Researcher: A phenylalanine juts from the first helix of our target, an OmpR/PhoB-type domain-containing protein from Alphaproteobacteria, and a nanobody covers it.

Target: MLQRTAFFLLGVLLERPTRVYSREQLLDRVWGHDSYVEERTVDVHIRRLRKELNGNDSQNLIRTVRGGGYSLDENT

Starting nanobody: QVQLQESGGGLVQPGGSLRLSCAASGDTFSIGLVGWYRQSPGKQRELVATISSGGNTLHVYSVKGRFTISRENAKNAWYLQMNSLKPEDTGVYYCHALVRNSPDSWGQGTQVTVSS

Backbone model:
Amino acid sequence: MLQRTAFFLLGVLLERPTRVYSREQLLDRVWGHDSYVEERTVDVHIRRLRKELNGNDSQNLIRTVRGGGYSLDENT
Amino acid sequence: QVQLQESGGGLVQPGGSLRLSCAASGDTFSIGLVGWYRQSPGKQRELVATISSGGNTLHVYSVKGRFTISRENAKNAWYLQMNSLKPEDTGVYYCHALVRNSPDSWGQGTQVTVSS
Repeated sequence: MLQRTAFFLLGVLLERPTRVYSREQLLDRVWGHDSYVEERTVDVHIRRLRKELNGNDSQNLIRTVRGGGYSLDENT
Repeated sequence: QVQLQESGGGLVQPGGSLRLSCAASGDTFSIGLVGWYRQSPGKQRELVATISSGGNTLHVYSVKGRFTISRENAKNAWYLQMNSLKPEDTGVYYCHALVRNSPDSWGQGTQVTVSS
């Protein structure tokens, strides 16, 4: 079961499929420009999304890009 | 607040098709991300497909090519077209909406049974 914040994060990624979003960009979009939320919080929610998206499916729909960004799989 | 009402579930043979509908009422302008989830016997609820407010879709790989999520803005309705159904698609299907400034909204679920 996804939390509200994880749903919102998914919505941001789905706005532009295949676009790489940095952790900072995702943090700004989901928690806001002035949040004190650490970038590591983004990773936690990505982990939750991956778990939910890959439950009955072994393929990873969310990619980690070298340099700390995330995108949806181009085959969505 | 947003209310969601699913319909279209039923009993179907393998290879058959069903179309699920999710109708929203209430503060429908506050709806963002919408998705279909299913809970198969003995498993946790899992995402099947989702659609953004901009119309971009995502389908999990187990249903890709067989299921299609869509929406009809004029009716505040979302659909899941399910083709080439398999016994493993059996479960309760739920509509979910992310709602601005409110808790997420879930429908009550509709049963889909794929059996000969």

How do they meet?

Modeller: Every structure and outcome here is a computed prediction, with nothing measured. Numbering runs sequentially along each chain. The phenylalanine is target F7, which CDR3 covers along with R4 and F8. CDR1 meets target L10 and G11, and CDR2 reaches L14 and E15. Each step is compared with the reference, the best design so far.

Researcher: What do I51L in CDR2 and S102N in CDR3 do?

Modeller: They leave predicted binding about level. Either side chain at 51 only grazes target L14, and position 102 hydrogen-bonds to target R4 through its backbone, which asparagine can do too. The reference stays.

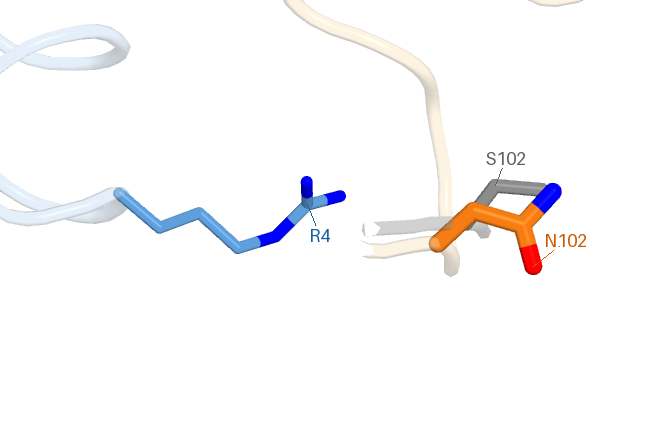
S102N beside target R4, with the old side chain gray, the new one orange and target residues blue. In every panel, a dashed line is a polar contact in that particular model; some don't hold up in repeat predictions, and the text doesn't count them.

Researcher: And T57I in CDR2 with D104N in CDR3?

Modeller: That is a poorer predicted binder. Neutral N104 still touches target R4 but loses the salt bridge and its contact with F7. Position 57 gives up faint contacts with target L14 and T76. Either edit could be responsible.

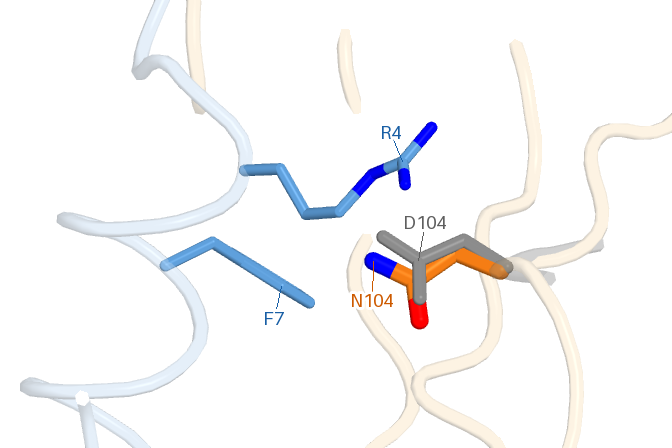
D104N near target R4 and F7, with the old binder laid onto the new pose.

Researcher: What about N56R in CDR2?

Modeller: It makes a poorer predicted binder. Binder N56 hydrogen-bonds to the backbone of target L14 and E15, where the helix ends. Arginine still rests against L14 and P17 but loses those bonds, probably because it is too long to place its donors there.

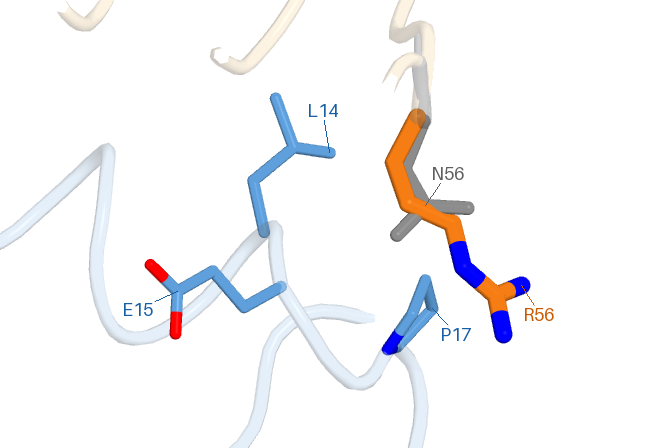
N56R beside target L14, E15 and P17.

Researcher: Take L98Y and V99Q in CDR3.

Modeller: The pair is an equally good predicted binder, so the reference stands. Tyrosine covers target R4, F7 and F8 as leucine does, and Q99 keeps the backbone hydrogen bond to R4.

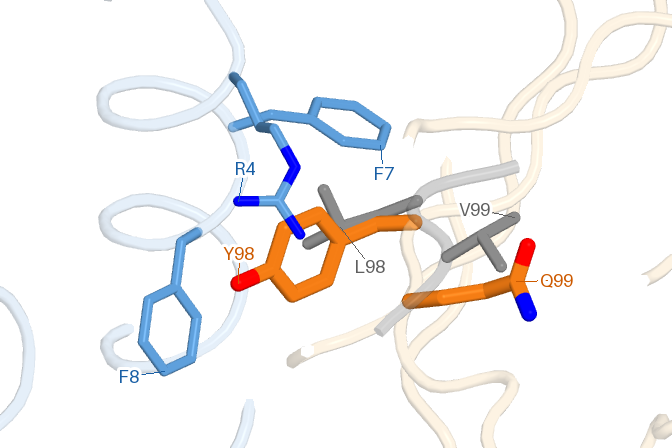
L98Y and V99Q with target R4, F7 and F8.

Researcher: And L98F alone?

Modeller: Predicted binding is essentially unchanged. Phenylalanine meets the same target residues, R4, F7 and F8. This patch seems to accept a large hydrophobic side chain without rewarding a ring.

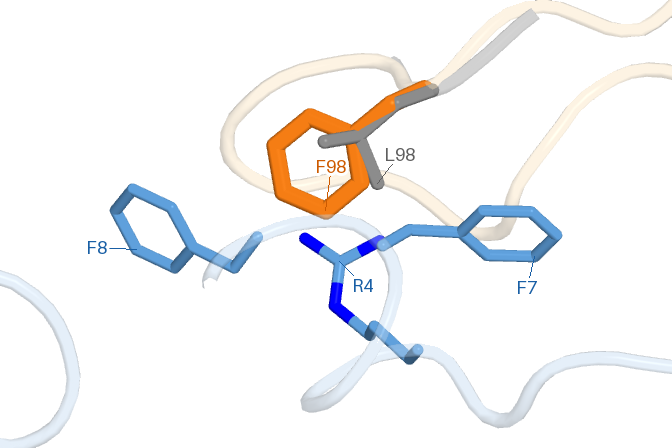
L98F with target R4, F7 and F8.

Researcher: How about P103E and D104S in CDR3?

Modeller: The result is a comparable predicted binder. Position 103 stays marginal, and S104 only brushes target R4, with no salt bridge. Binder L33 and N101 gain contacts with target F7 and F8 respectively, which may compensate.

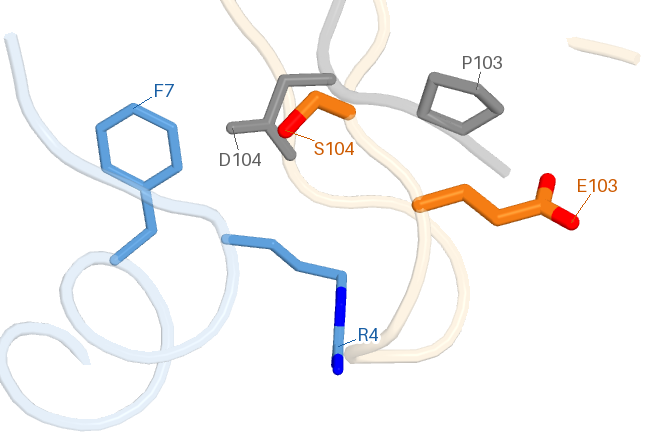
P103E and D104S near target R4 and F7.

Researcher: What does L33N do in CDR1?

Modeller: It is neither a better nor a poorer predicted binder. Leucine lies against target L10 and G11, whereas asparagine touches F7, perhaps an even trade. The starting design remains the reference.

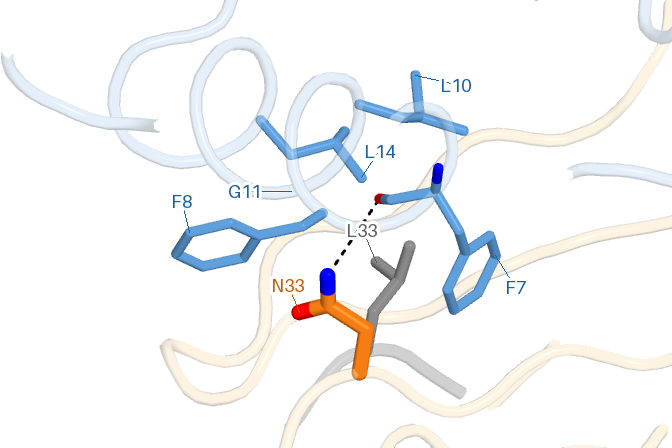
L33N among target F7, F8, L10, G11 and L14.

Researcher: What of V99P and S102D in CDR3?

Modeller: Together they give a better predicted binder, which becomes the reference. Both positions keep their backbone hydrogen bonds to target R4, binder R100 adds another, and framework V60 reaches target L61, although the D104 salt bridge disappears. Proline may stiffen the loop and aspartate may suit the nearby positive charge, but neither edit is isolated.

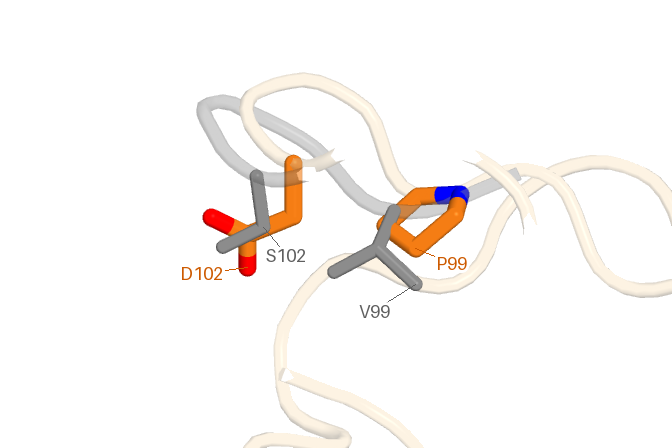
V99P and S102D, with no target residue close enough to be drawn.

Researcher: How do S53E and L58F fare in CDR2?

Modeller: They produce a far poorer predicted binder. Binder L58, which now lies against target L72 and T76, becomes a ring that meets L61 instead. Position 53 loses its light touch on target E15. Ring bulk or repulsion between glutamates could each contribute.

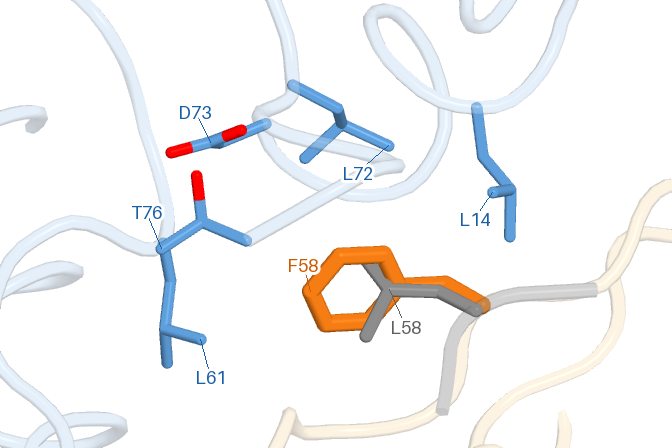
L58F among target L14, L61, L72, D73 and T76.

Researcher: And D104S by itself?

Modeller: This is a poorer predicted binder. Aspartate here only skims target F7, and serine only skims R4, so the direct contacts explain little. Elsewhere, binder V60 leaves target L61, and binder L33 shifts from target L10 to F7.

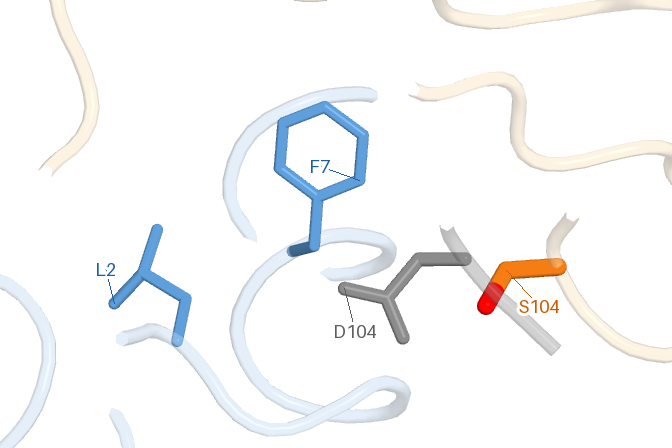
D104S near target L2 and F7.

Researcher: What happens with N56F?

Modeller: A poorer predicted binder results. The ring keeps contact with target L14 and P17, but cannot donate hydrogen bonds to the backbone of L14 and E15 as the amide does.

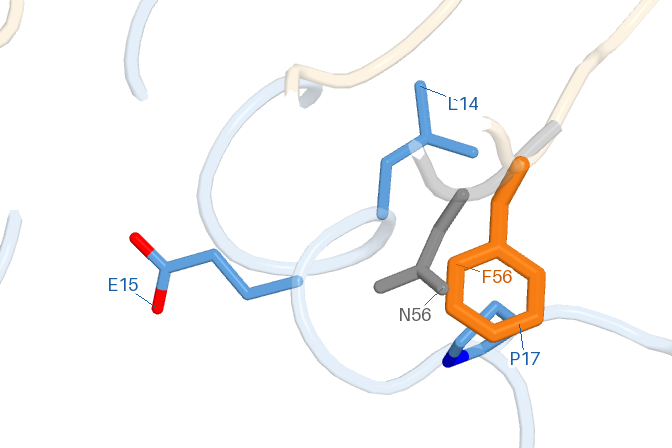
N56F beside target L14, E15 and P17.

Researcher: And L58V?

Modeller: Valine makes it a poorer predicted binder. The shorter side chain touches target L14 instead of L72 and T76, and binder V60 loses target L61. Leucine's reach appears to suit this hydrophobic patch.

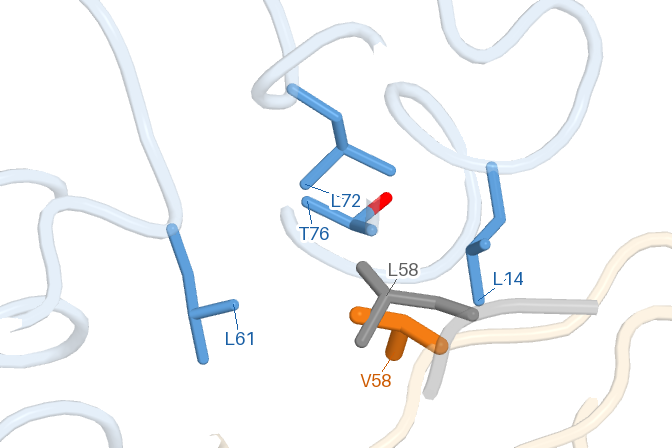
L58V among target L14, L61, L72 and T76.

Researcher: What about L33T in CDR1 with D102N in CDR3?

Modeller: The combination is a poorer predicted binder. Threonine leaves target L10 and hardly reaches G11, while N102 keeps the backbone bond to R4. Lost contact at 33 or lost charge at 102 might account for it.

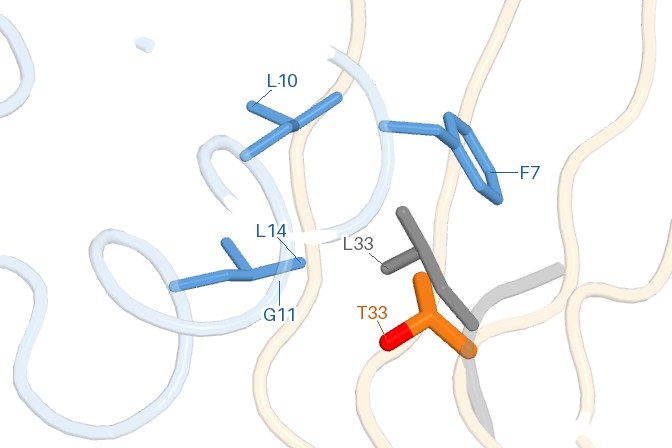
L33T near target F7, L10, G11 and L14.

Researcher: How does L33F compare?

Modeller: It is a poorer predicted binder than the reference. The ring adds target F7 and L14 to leucine's L10 and G11, but binder Y37, L47 and S52 lose their contacts with target F7, L53 and L14 respectively. Its bulk may hold these neighbours away.

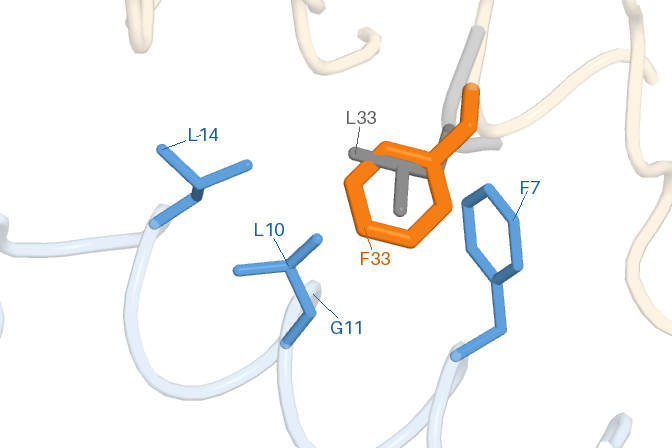
L33F against target F7, L10, G11 and L14.

Researcher: What does N56D do?

Modeller: The design becomes a far poorer predicted binder. Aspartate has asparagine's shape and still touches target L14 and P17, but the hydrogen bonds vanish. It probably faces backbone carbonyls with no donor to offer, and its charge sits near E15.

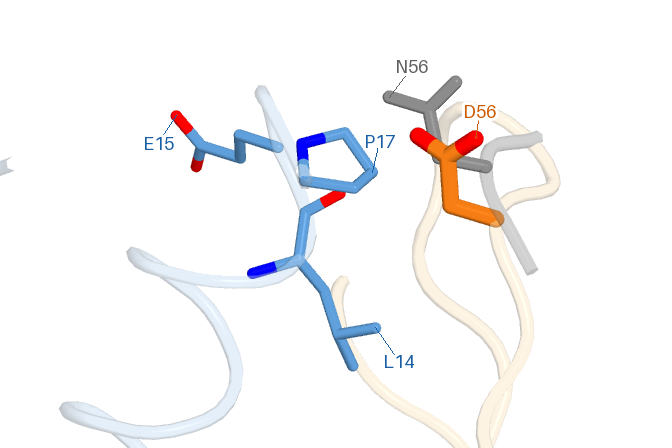
N56D beside target L14, E15 and P17.

Researcher: And N56I with D102G?

Modeller: These yield a poorer predicted binder. Isoleucine touches target L14, E15 and P17 without asparagine's hydrogen bonds, while G102 retains its backbone bond to R4. That fits the other edits at 56, though glycine may contribute.

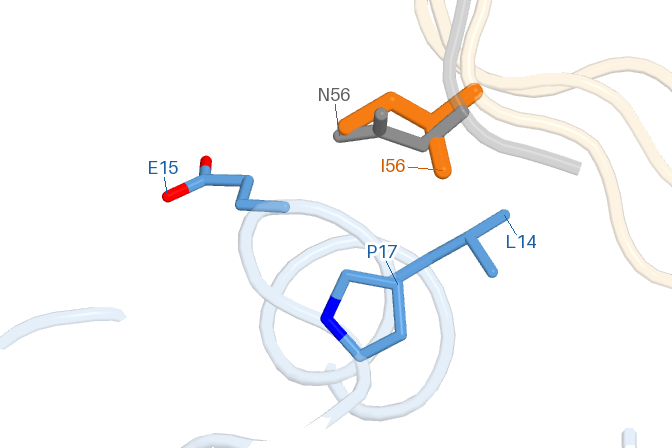
N56I beside target L14, E15 and P17.

Researcher: What about G32L in CDR1?

Modeller: It gives a better predicted binder and is carried forward. Glycine has no lasting target contact, whereas leucine reaches target F8, plausibly covering exposed aromatic surface. Framework Q44 and E46 also gain hydrogen bonds to the target's own N56.

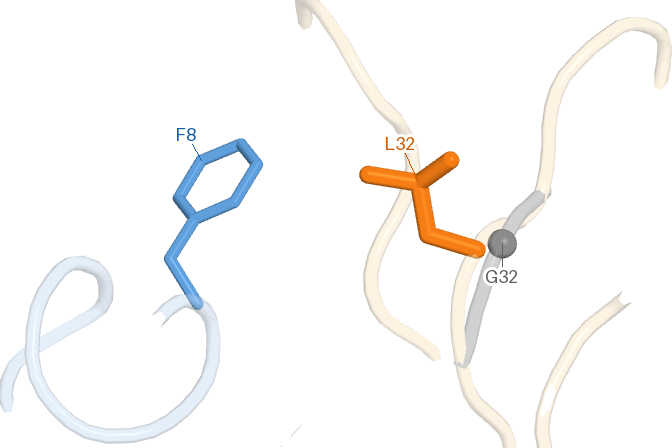
G32L beside target F8.

Researcher: And S52I in CDR2?

Modeller: The reference changes to this design, a better predicted binder. Serine touches only target L14, while isoleucine spans G11, L14 and E15, probably filling room that the glycine leaves on the helix. Binder L58 gains contact with target L14, though binder L33 loses G11.

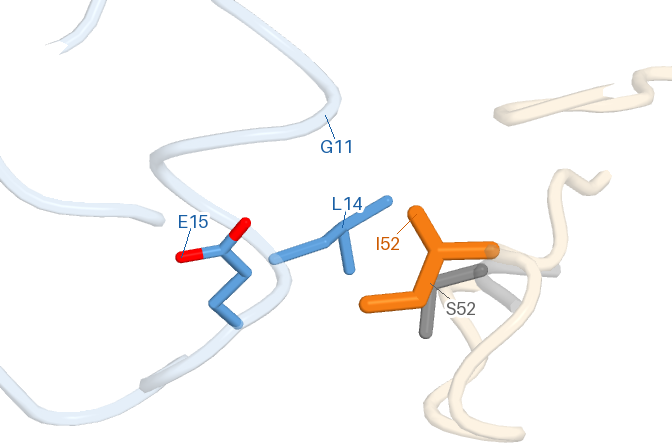
S52I with target G11, L14 and E15.

Researcher: How do D102S and P103L do in CDR3?

Modeller: Predicted binding stays about the same, and neither is kept. Serine preserves the backbone bond to target R4, and leucine, like proline, scarcely reaches it. Aspartate at 102 thus seems dispensable in this setting.

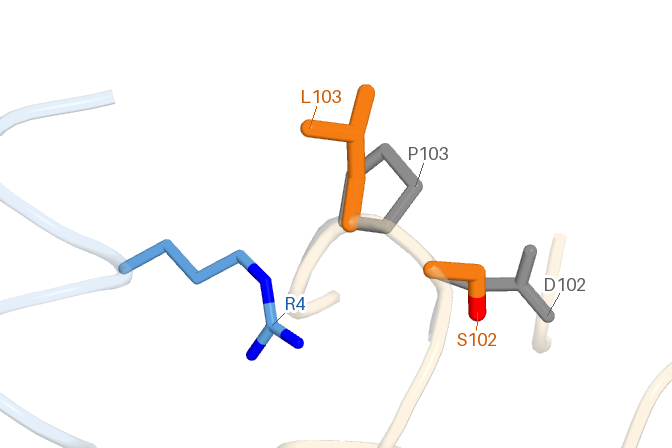
D102S and P103L near target R4.

Researcher: Which design is best overall?

Modeller: The one carrying G32L, S52I, V99P and S102D. It is a far better predicted binder than the start, with a confidently modelled interface.

Final nanobody: QVQLQESGGGLVQPGGSLRLSCAASGDTFSILLVGWYRQSPGKQRELVATIISGGNTLHVYSVKGRFTISRENAKNAWYLQMNSLKPEDTGVYYCHALPRNDPDSWGQGTQVTVSS

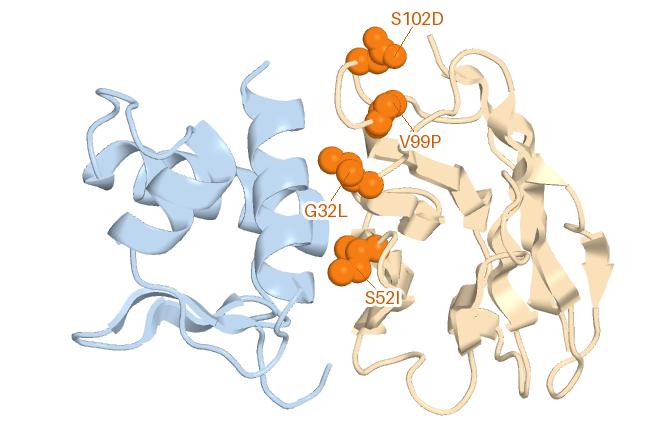
The final complex, with the target pale blue, the binder pale orange and side chains that differ from the start as orange spheres.

Researcher: What does this target want from a binder?

Modeller: The predictions favor hydrophobic cover along its first helix: binder L32 on target F8, I52 across G11, L14 and E15, and leucine or an aromatic residue at 98 over R4, F7 and F8. Binder L33, H96 and W106 surround target F7. Beyond that helix, they favor binder L58 against target L72 and T76, with framework L47 and V60 on target L61.

The favored polar contacts involve backbone atoms. Binder 56 is best as asparagine, a short neutral donor for the backbone of target L14 and E15. CDR3 holds target R4 through the backbone at 99, 100 and 102, with proline at 99 in the best design, and the starting salt bridge need not survive.

The predictions argue against replacing binder N56, especially with aspartate, and against phenylalanine at 33, valine at 58, the pairing of S53E with L58F, and D104S alone in the revised CDR3. They favor added bulk where it reaches uncovered target surface without displacing its neighbours.